The target is a bacterial acetyltransferase (GNAT) domain-containing protein, possibly just one domain of it.

Target sequence: MLDAASLCITAWDGDRLVGVARSLTDFAYCCYLSDLAVDVDYQKDGVGRQLLEQTRESIGAECSLILLSAPEAMGYYPKVGFEQAENAFVMKRER

Starting minibinder sequence: GIYIEVSKESSYAAKVRYGDHEIYIFAPKDGDPVVIRTRELSLKELFRALAAYVAERVGRVHLYEGDDFLMIVAEGATLEEALKLMKEFLQ

All structures and binding effects here are model predictions, and experiments might show something different.

The first variant, G59→W + Y64→V, is predicted to impair binding severely. In the binder's fourth strand, G59 forms a backbone hydrogen bond with target R93, while Y64 rests against target I66 and N87. The variant cannot be placed reliably on the target. Tryptophan may crowd the backbone pairing, or valine may be too short to replace the ring, but the two effects cannot be separated. The starting design remains the parent.

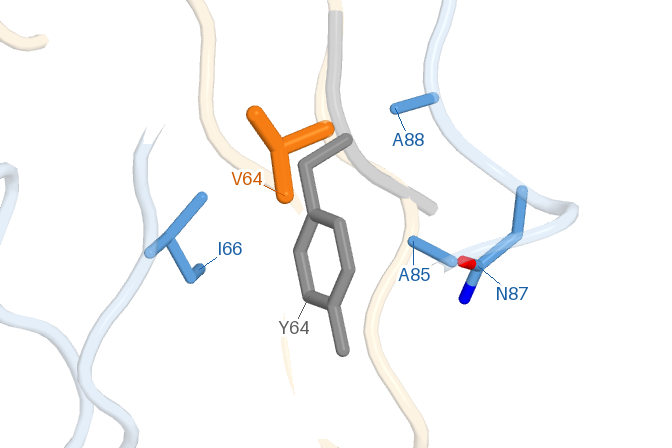
Y64→V laid onto the parent's pose near target I66, A85, N87 and A88, with the old side chain gray, the new one orange and target residues blue. Dashes in these pictures mark polar contacts in a single prediction; the text goes by what most predictions agree on, which may be fewer bonds.

S7→E is predicted to diminish binding greatly. Binder S7 lies in the first strand and pairs with target C8 through the backbone. Glutamate could make the same hydrogen bond, yet the model finds no dependable binding arrangement. The contacts do not explain the loss, and serine stays.

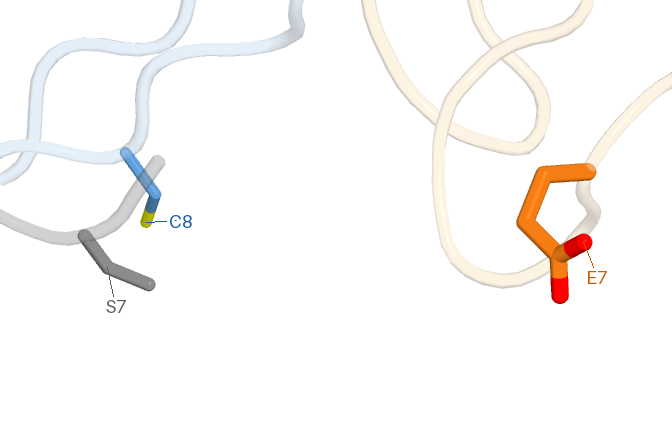
S7→E laid onto the parent's pose, beside target C8.

Combining R60→W + V73→F is predicted to impair binding. Binder R60, in the fourth strand, lies along target V90 and K92, and V73, in the fifth, meets target Y32. Both substitutions bring large, rigid rings that might be hard to accommodate. With the variant's placement uncertain, neither can be singled out, and both are dropped.

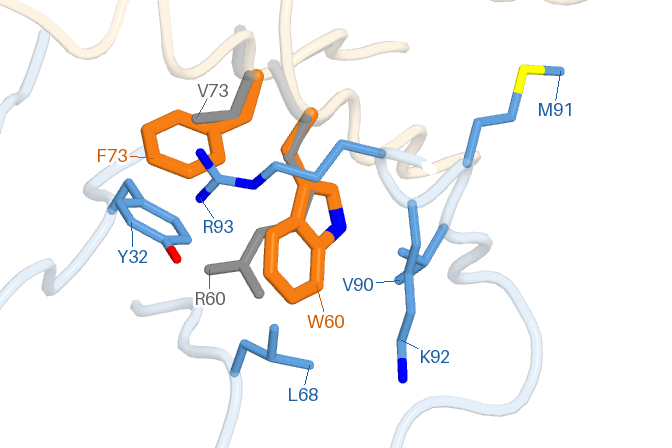
R60→W + V73→F with target Y32, L68 and V90 to R93.

S11→A is predicted to improve binding. In the binder's first strand, S11 touches target A4 and A5 and bonds to the A4 backbone through both its own backbone and its hydroxyl. Alanine gives up the hydroxyl bond and keeps the rest. A methyl group may simply suit these nonpolar neighbors better, since a hydroxyl must shed water to sit there. This variant becomes the parent.

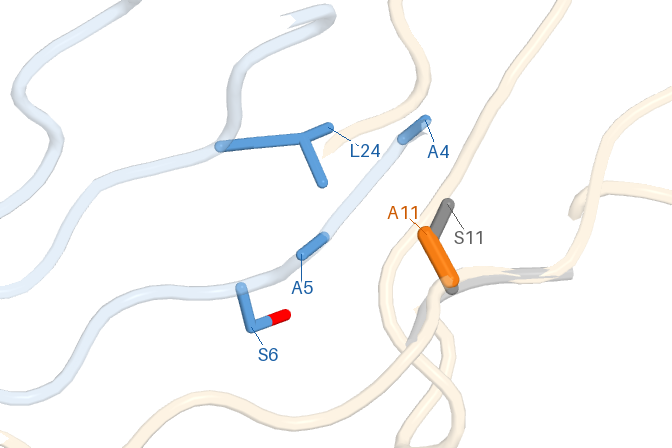
S11→A with target A4, A5, S6 and L24.

With V35→I, predicted binding is essentially unchanged. Either side chain at this position in the binder's third strand contacts target L24. The extra carbon seems to fit without reaching a new partner, so the parent keeps valine.

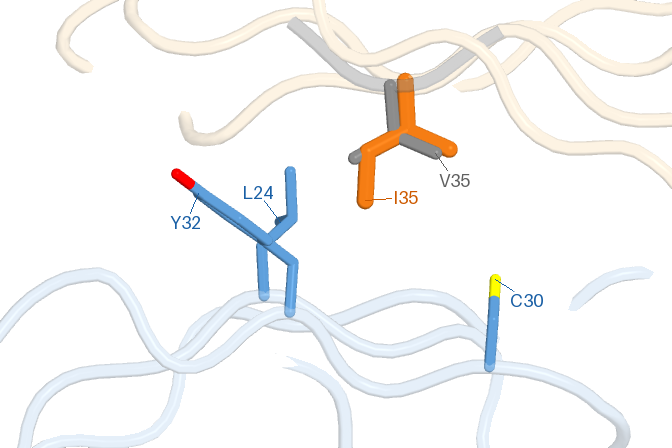
V35→I with target L24, C30 and Y32.

V6→K also leaves predicted binding about where it was. Binder V6, in the first strand, sits against target I9 and Q54. Lysine preserves those contacts and adds a hydrogen bond to Q54 and a salt bridge to target E57. Such bonds may only repay the cost of displacing water and restraining a flexible side chain. The substitution is not kept.

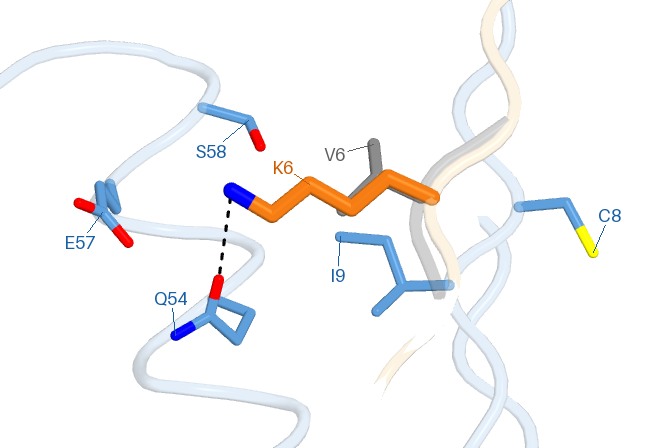
V6→K with target C8, I9, Q54, E57 and S58.

The pair S10→E + L63→Y is predicted to diminish binding sharply. Binder S10 only grazes target A4 and A5 from the first strand, while L63 in the fourth pairs its backbone with target F89. No trustworthy complex emerges for the variant. A bulkier residue at 63 could disturb that strand, but the new charge at 10 may matter too. The parent is retained.

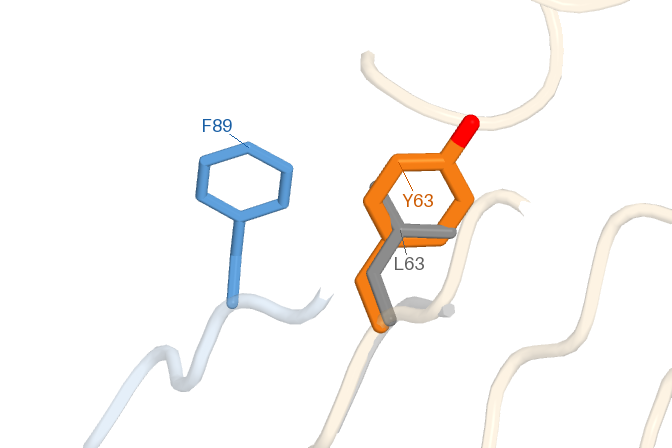
L63→Y laid onto the parent's pose, beside target F89.

S7→E, now made in the parent carrying A11, is again predicted to impair binding heavily. Here binder S7 both touches target C8 and pairs with its backbone, whereas the glutamate variant has no well-defined position on the target. Losing a snug serine contact might contribute, but the cause remains unclear and the variant is discarded.

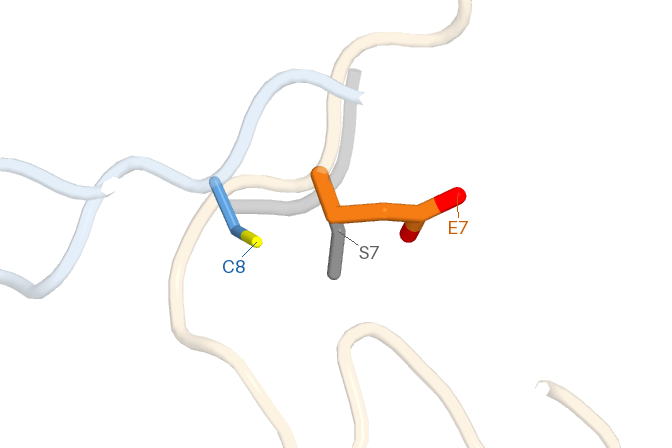
S7→E in the design carrying A11, beside target C8.

For A55→I, the prediction is greatly diminished binding. A55 belongs to the binder's helix and, along with A52, contacts target M91. The isoleucine variant cannot be docked with any certainty. A plausible reading is that the methionine already fills this space, leaving little room for a larger, branched side chain. Alanine stays.

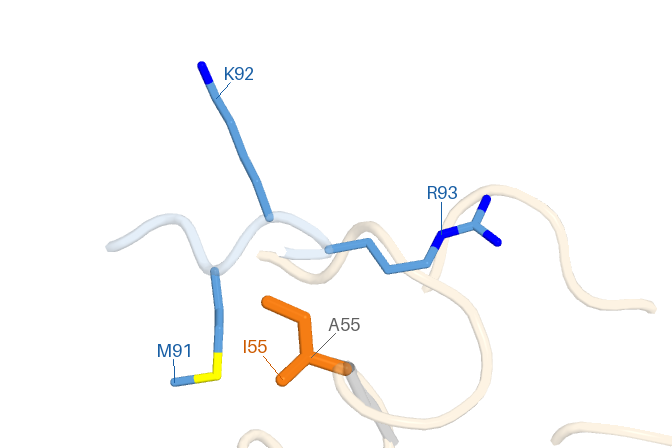
A55→I laid onto the parent's pose, near target M91, K92 and R93.

Together, S7→E + H62→V are predicted to boost binding greatly. Binder E7 keeps the backbone bond to target C8 but loses serine's additional contact with it. In the fourth strand, H62 lay against target V90, whereas V62 meets target L68, which binder R60 now touches as well. Valine favors strand geometry and may suit this hydrophobic patch better than a polar histidine ring.

Because S7→E alone fared so poorly in the same parent, H62→V makes the difference when glutamate is present. Its effect without glutamate is untested. Both substitutions enter the new parent, showing that a substitution's outcome can depend on its company.

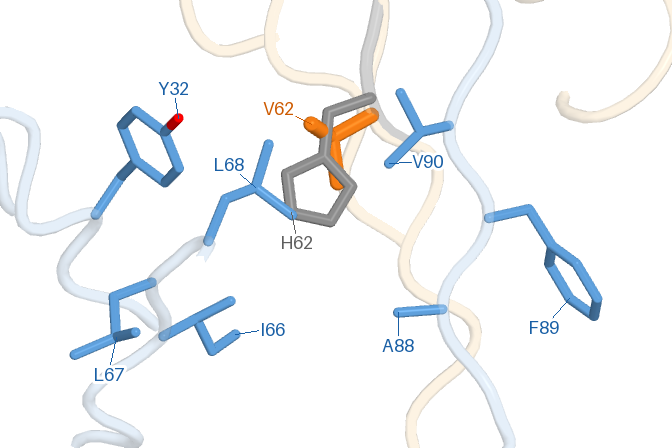
H62→V with target Y32, I66 to L68 and A88 to V90.

M71→K is predicted to impair binding drastically. From the binder's fifth strand, M71 reaches target C30 and I66, but lysine finds no consistent partner. The binder shifts, and its first strand loses the contact of V6 with target Q54 and the pairing and packing of A11 with target A4. Although the two side chains are similar in length, this nonpolar site probably disfavors a charged tip. Methionine is kept.

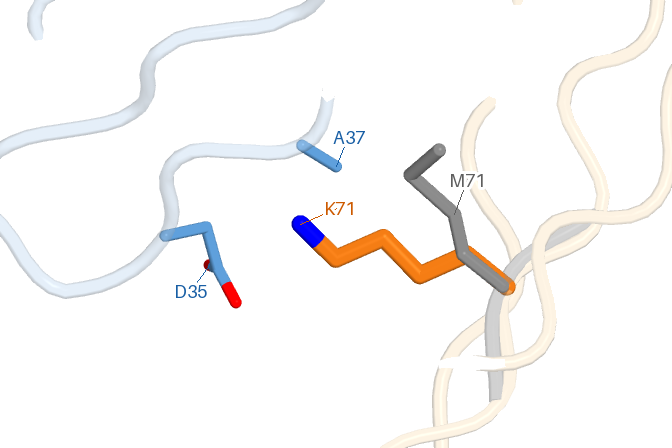
M71→K with the parent laid onto the variant's pose, near target D35 and A37.

A large drop in binding is predicted for I2→L + P28→W, both in binder loops. Leucine retains isoleucine's contacts with target D13 and Y42. Tryptophan trades proline's contact with target L24 for target S6, R22 and S23. Elsewhere, binder Y3 gains a hydrogen bond to the backbone of target G14, and binder R37 loses touch with target Y29. The bigger rearrangement at 28 makes it the likelier cause, though it is not tested alone. Neither substitution is adopted.

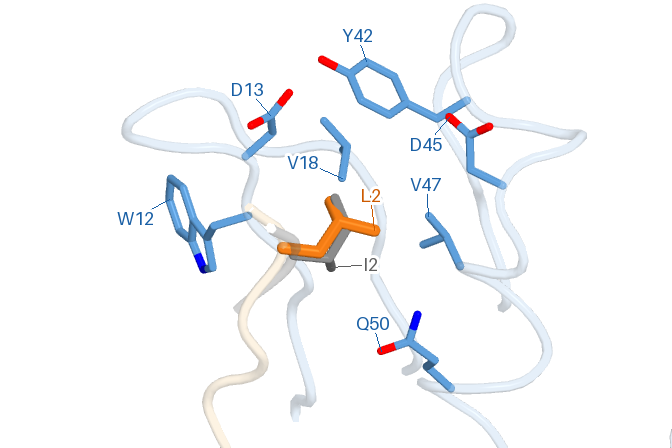
I2→L with target W12, D13, V18, Y42, D45, V47 and Q50.

R39→K makes little difference to predicted binding. In a binder loop, R39 both lies against target Y29 and hydrogen-bonds to it. Lysine keeps only the packing, while binder Y3 picks up a bond to the target's G14 backbone. Either the arginine's bond is worth little or the gain offsets it. The parent keeps arginine.

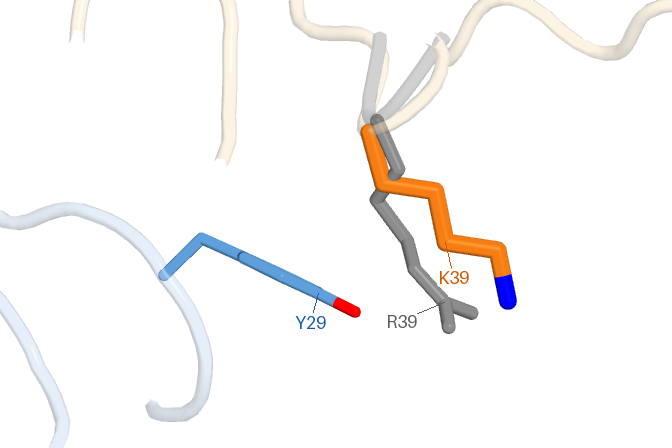
R39→K beside target Y29.

Reversing a charge with E7→R has no clear effect on predicted binding. Both binder residues engage target C8 through the backbone alone. In this parent the sign of the charge seems unimportant, which argues against a specific role for the glutamate. E7 nonetheless stays.

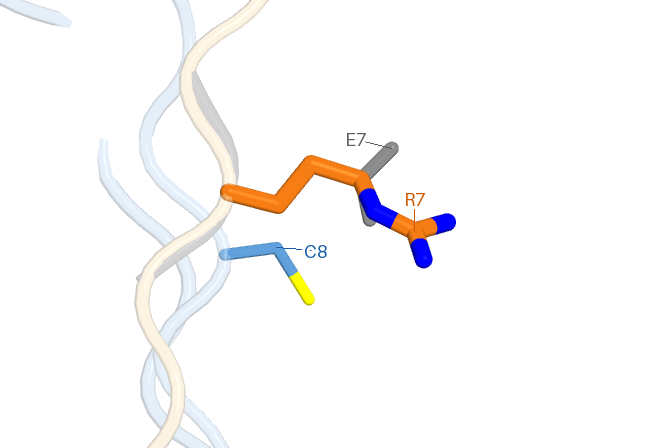
E7→R beside target C8.

Predicted binding holds steady with E5→Y. Binder E5, in the first strand, pairs with the backbone of target T10 and leans on target W12. Tyrosine maintains the pairing but loses the W12 contact, so a nearby aromatic partner does not guarantee stacking. The backbone bond appears to matter more here, and the parent is unchanged.

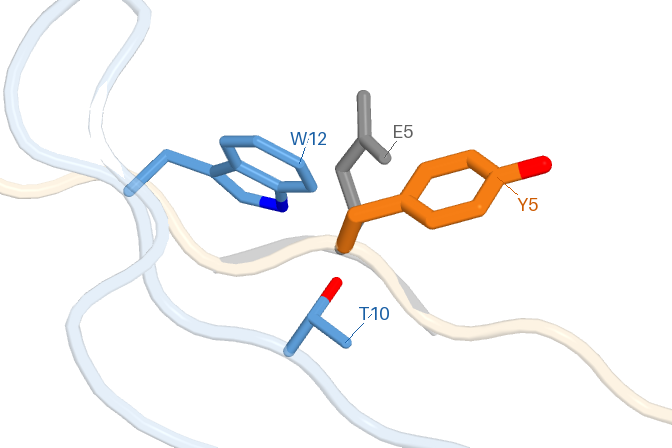
E5→Y with target T10 and W12.

E5→K + R60→Y is likewise predicted to be roughly neutral for binding. Binder K5 keeps glutamate's contacts with target T10 and W12, and Y60 keeps arginine's with target L68, V90 and K92. The backbone of binder R57 also gains a hydrogen bond to target R93. Both positions seem able to do the same job with different chemistry, so a ring at 60 is not necessarily harmful. The pair is not carried forward.

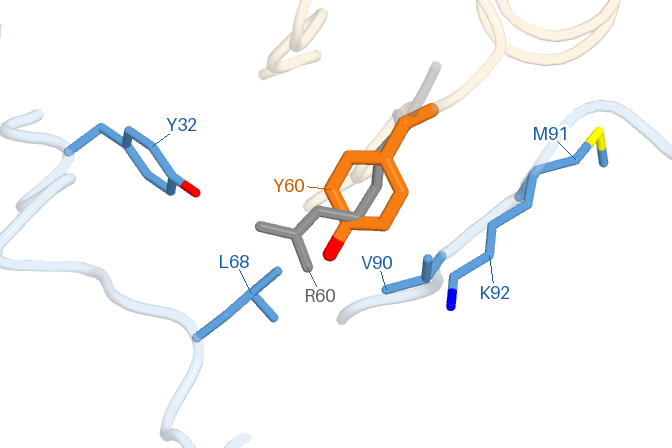
R60→Y with target Y32, L68, V90, M91 and K92.

S10→W + D68→M leaves predicted binding much the same. Where binder S10 brushed target A4 and A5, tryptophan rests on target D3 and A5. In a binder loop, D68 was only marginally in touch with target Y29, and methionine makes no lasting contact. Binder A52 also loses its contact with target M91. Extra hydrophobic bulk at these peripheral sites seems to bring no net gain, and the parent stands.

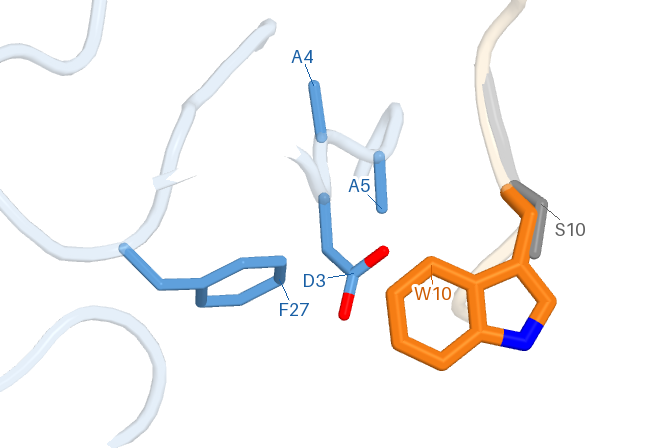
S10→W with target D3, A4, A5 and F27.

Y3→M is predicted to diminish binding. At the start of the binder's first strand, Y3 pairs with the backbone of target W12 and also packs against that residue. Methionine holds neither contact, and the binder adopts a different placement. The ring may help hold this end of the strand in register, something a flexible side chain does less well. Tyrosine is retained.

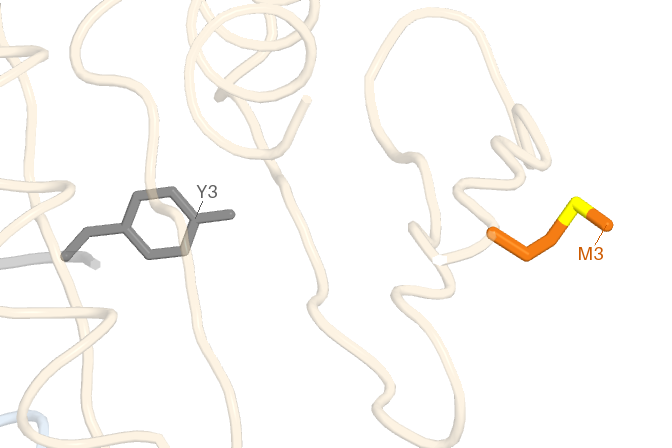
Y3→M with the parent laid onto the variant's pose, where no target residue is close enough to draw.

The best design overall carries S7→E + S11→A + H62→V. It is predicted to bind far better than the starting design, with a confidently modelled interface.

Final minibinder sequence: GIYIEVEKESAYAAKVRYGDHEIYIFAPKDGDPVVIRTRELSLKELFRALAAYVAERVGRVVLYEGDDFLMIVAEGATLEEALKLMKEFLQ

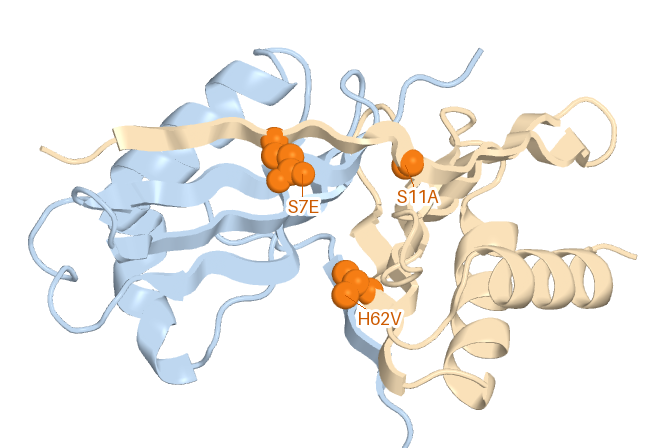
The final complex, with the target pale blue, the binder pale orange and the side chains that differ from the start shown as orange spheres.

The predictions favor a binder that pairs strands with this target in two places. Binder positions 3, 5, 7, 9 and 11 follow the target backbone from W12 to A4, and positions 59, 61, 63 and 65 follow it from R93 to N87. Along these strands, the preferred side chains are tyrosine at 3 against target W12, a small nonpolar alanine at 11 by target A4 and A5, and valine at 62 against target L68, the last tested only alongside the change at 7.

Elsewhere, the models favor an uncharged, hydrophobic residue at binder position 71 for target C30 and I66, and a small one at 55 next to target M91. Valine and isoleucine serve equally at 35 against target L24. Binder F26, F69 and the salt bridge from R37 to target D26 also contribute contacts, though they were never varied. Binder positions 5, 6 and 39 tolerate the alternatives tried, as does 7 once V62 is present, but added polar bonds or surface bulk bring no predicted gain.

The predictions argue against lysine at 71, isoleucine at 55, methionine at 3, and glutamate at 7 while histidine remains at 62. Large rings at 28, 59, 63 and 73 and a shortened side chain at 64 also call for caution, although each appeared only in a pair and its own share of the predicted loss is unknown.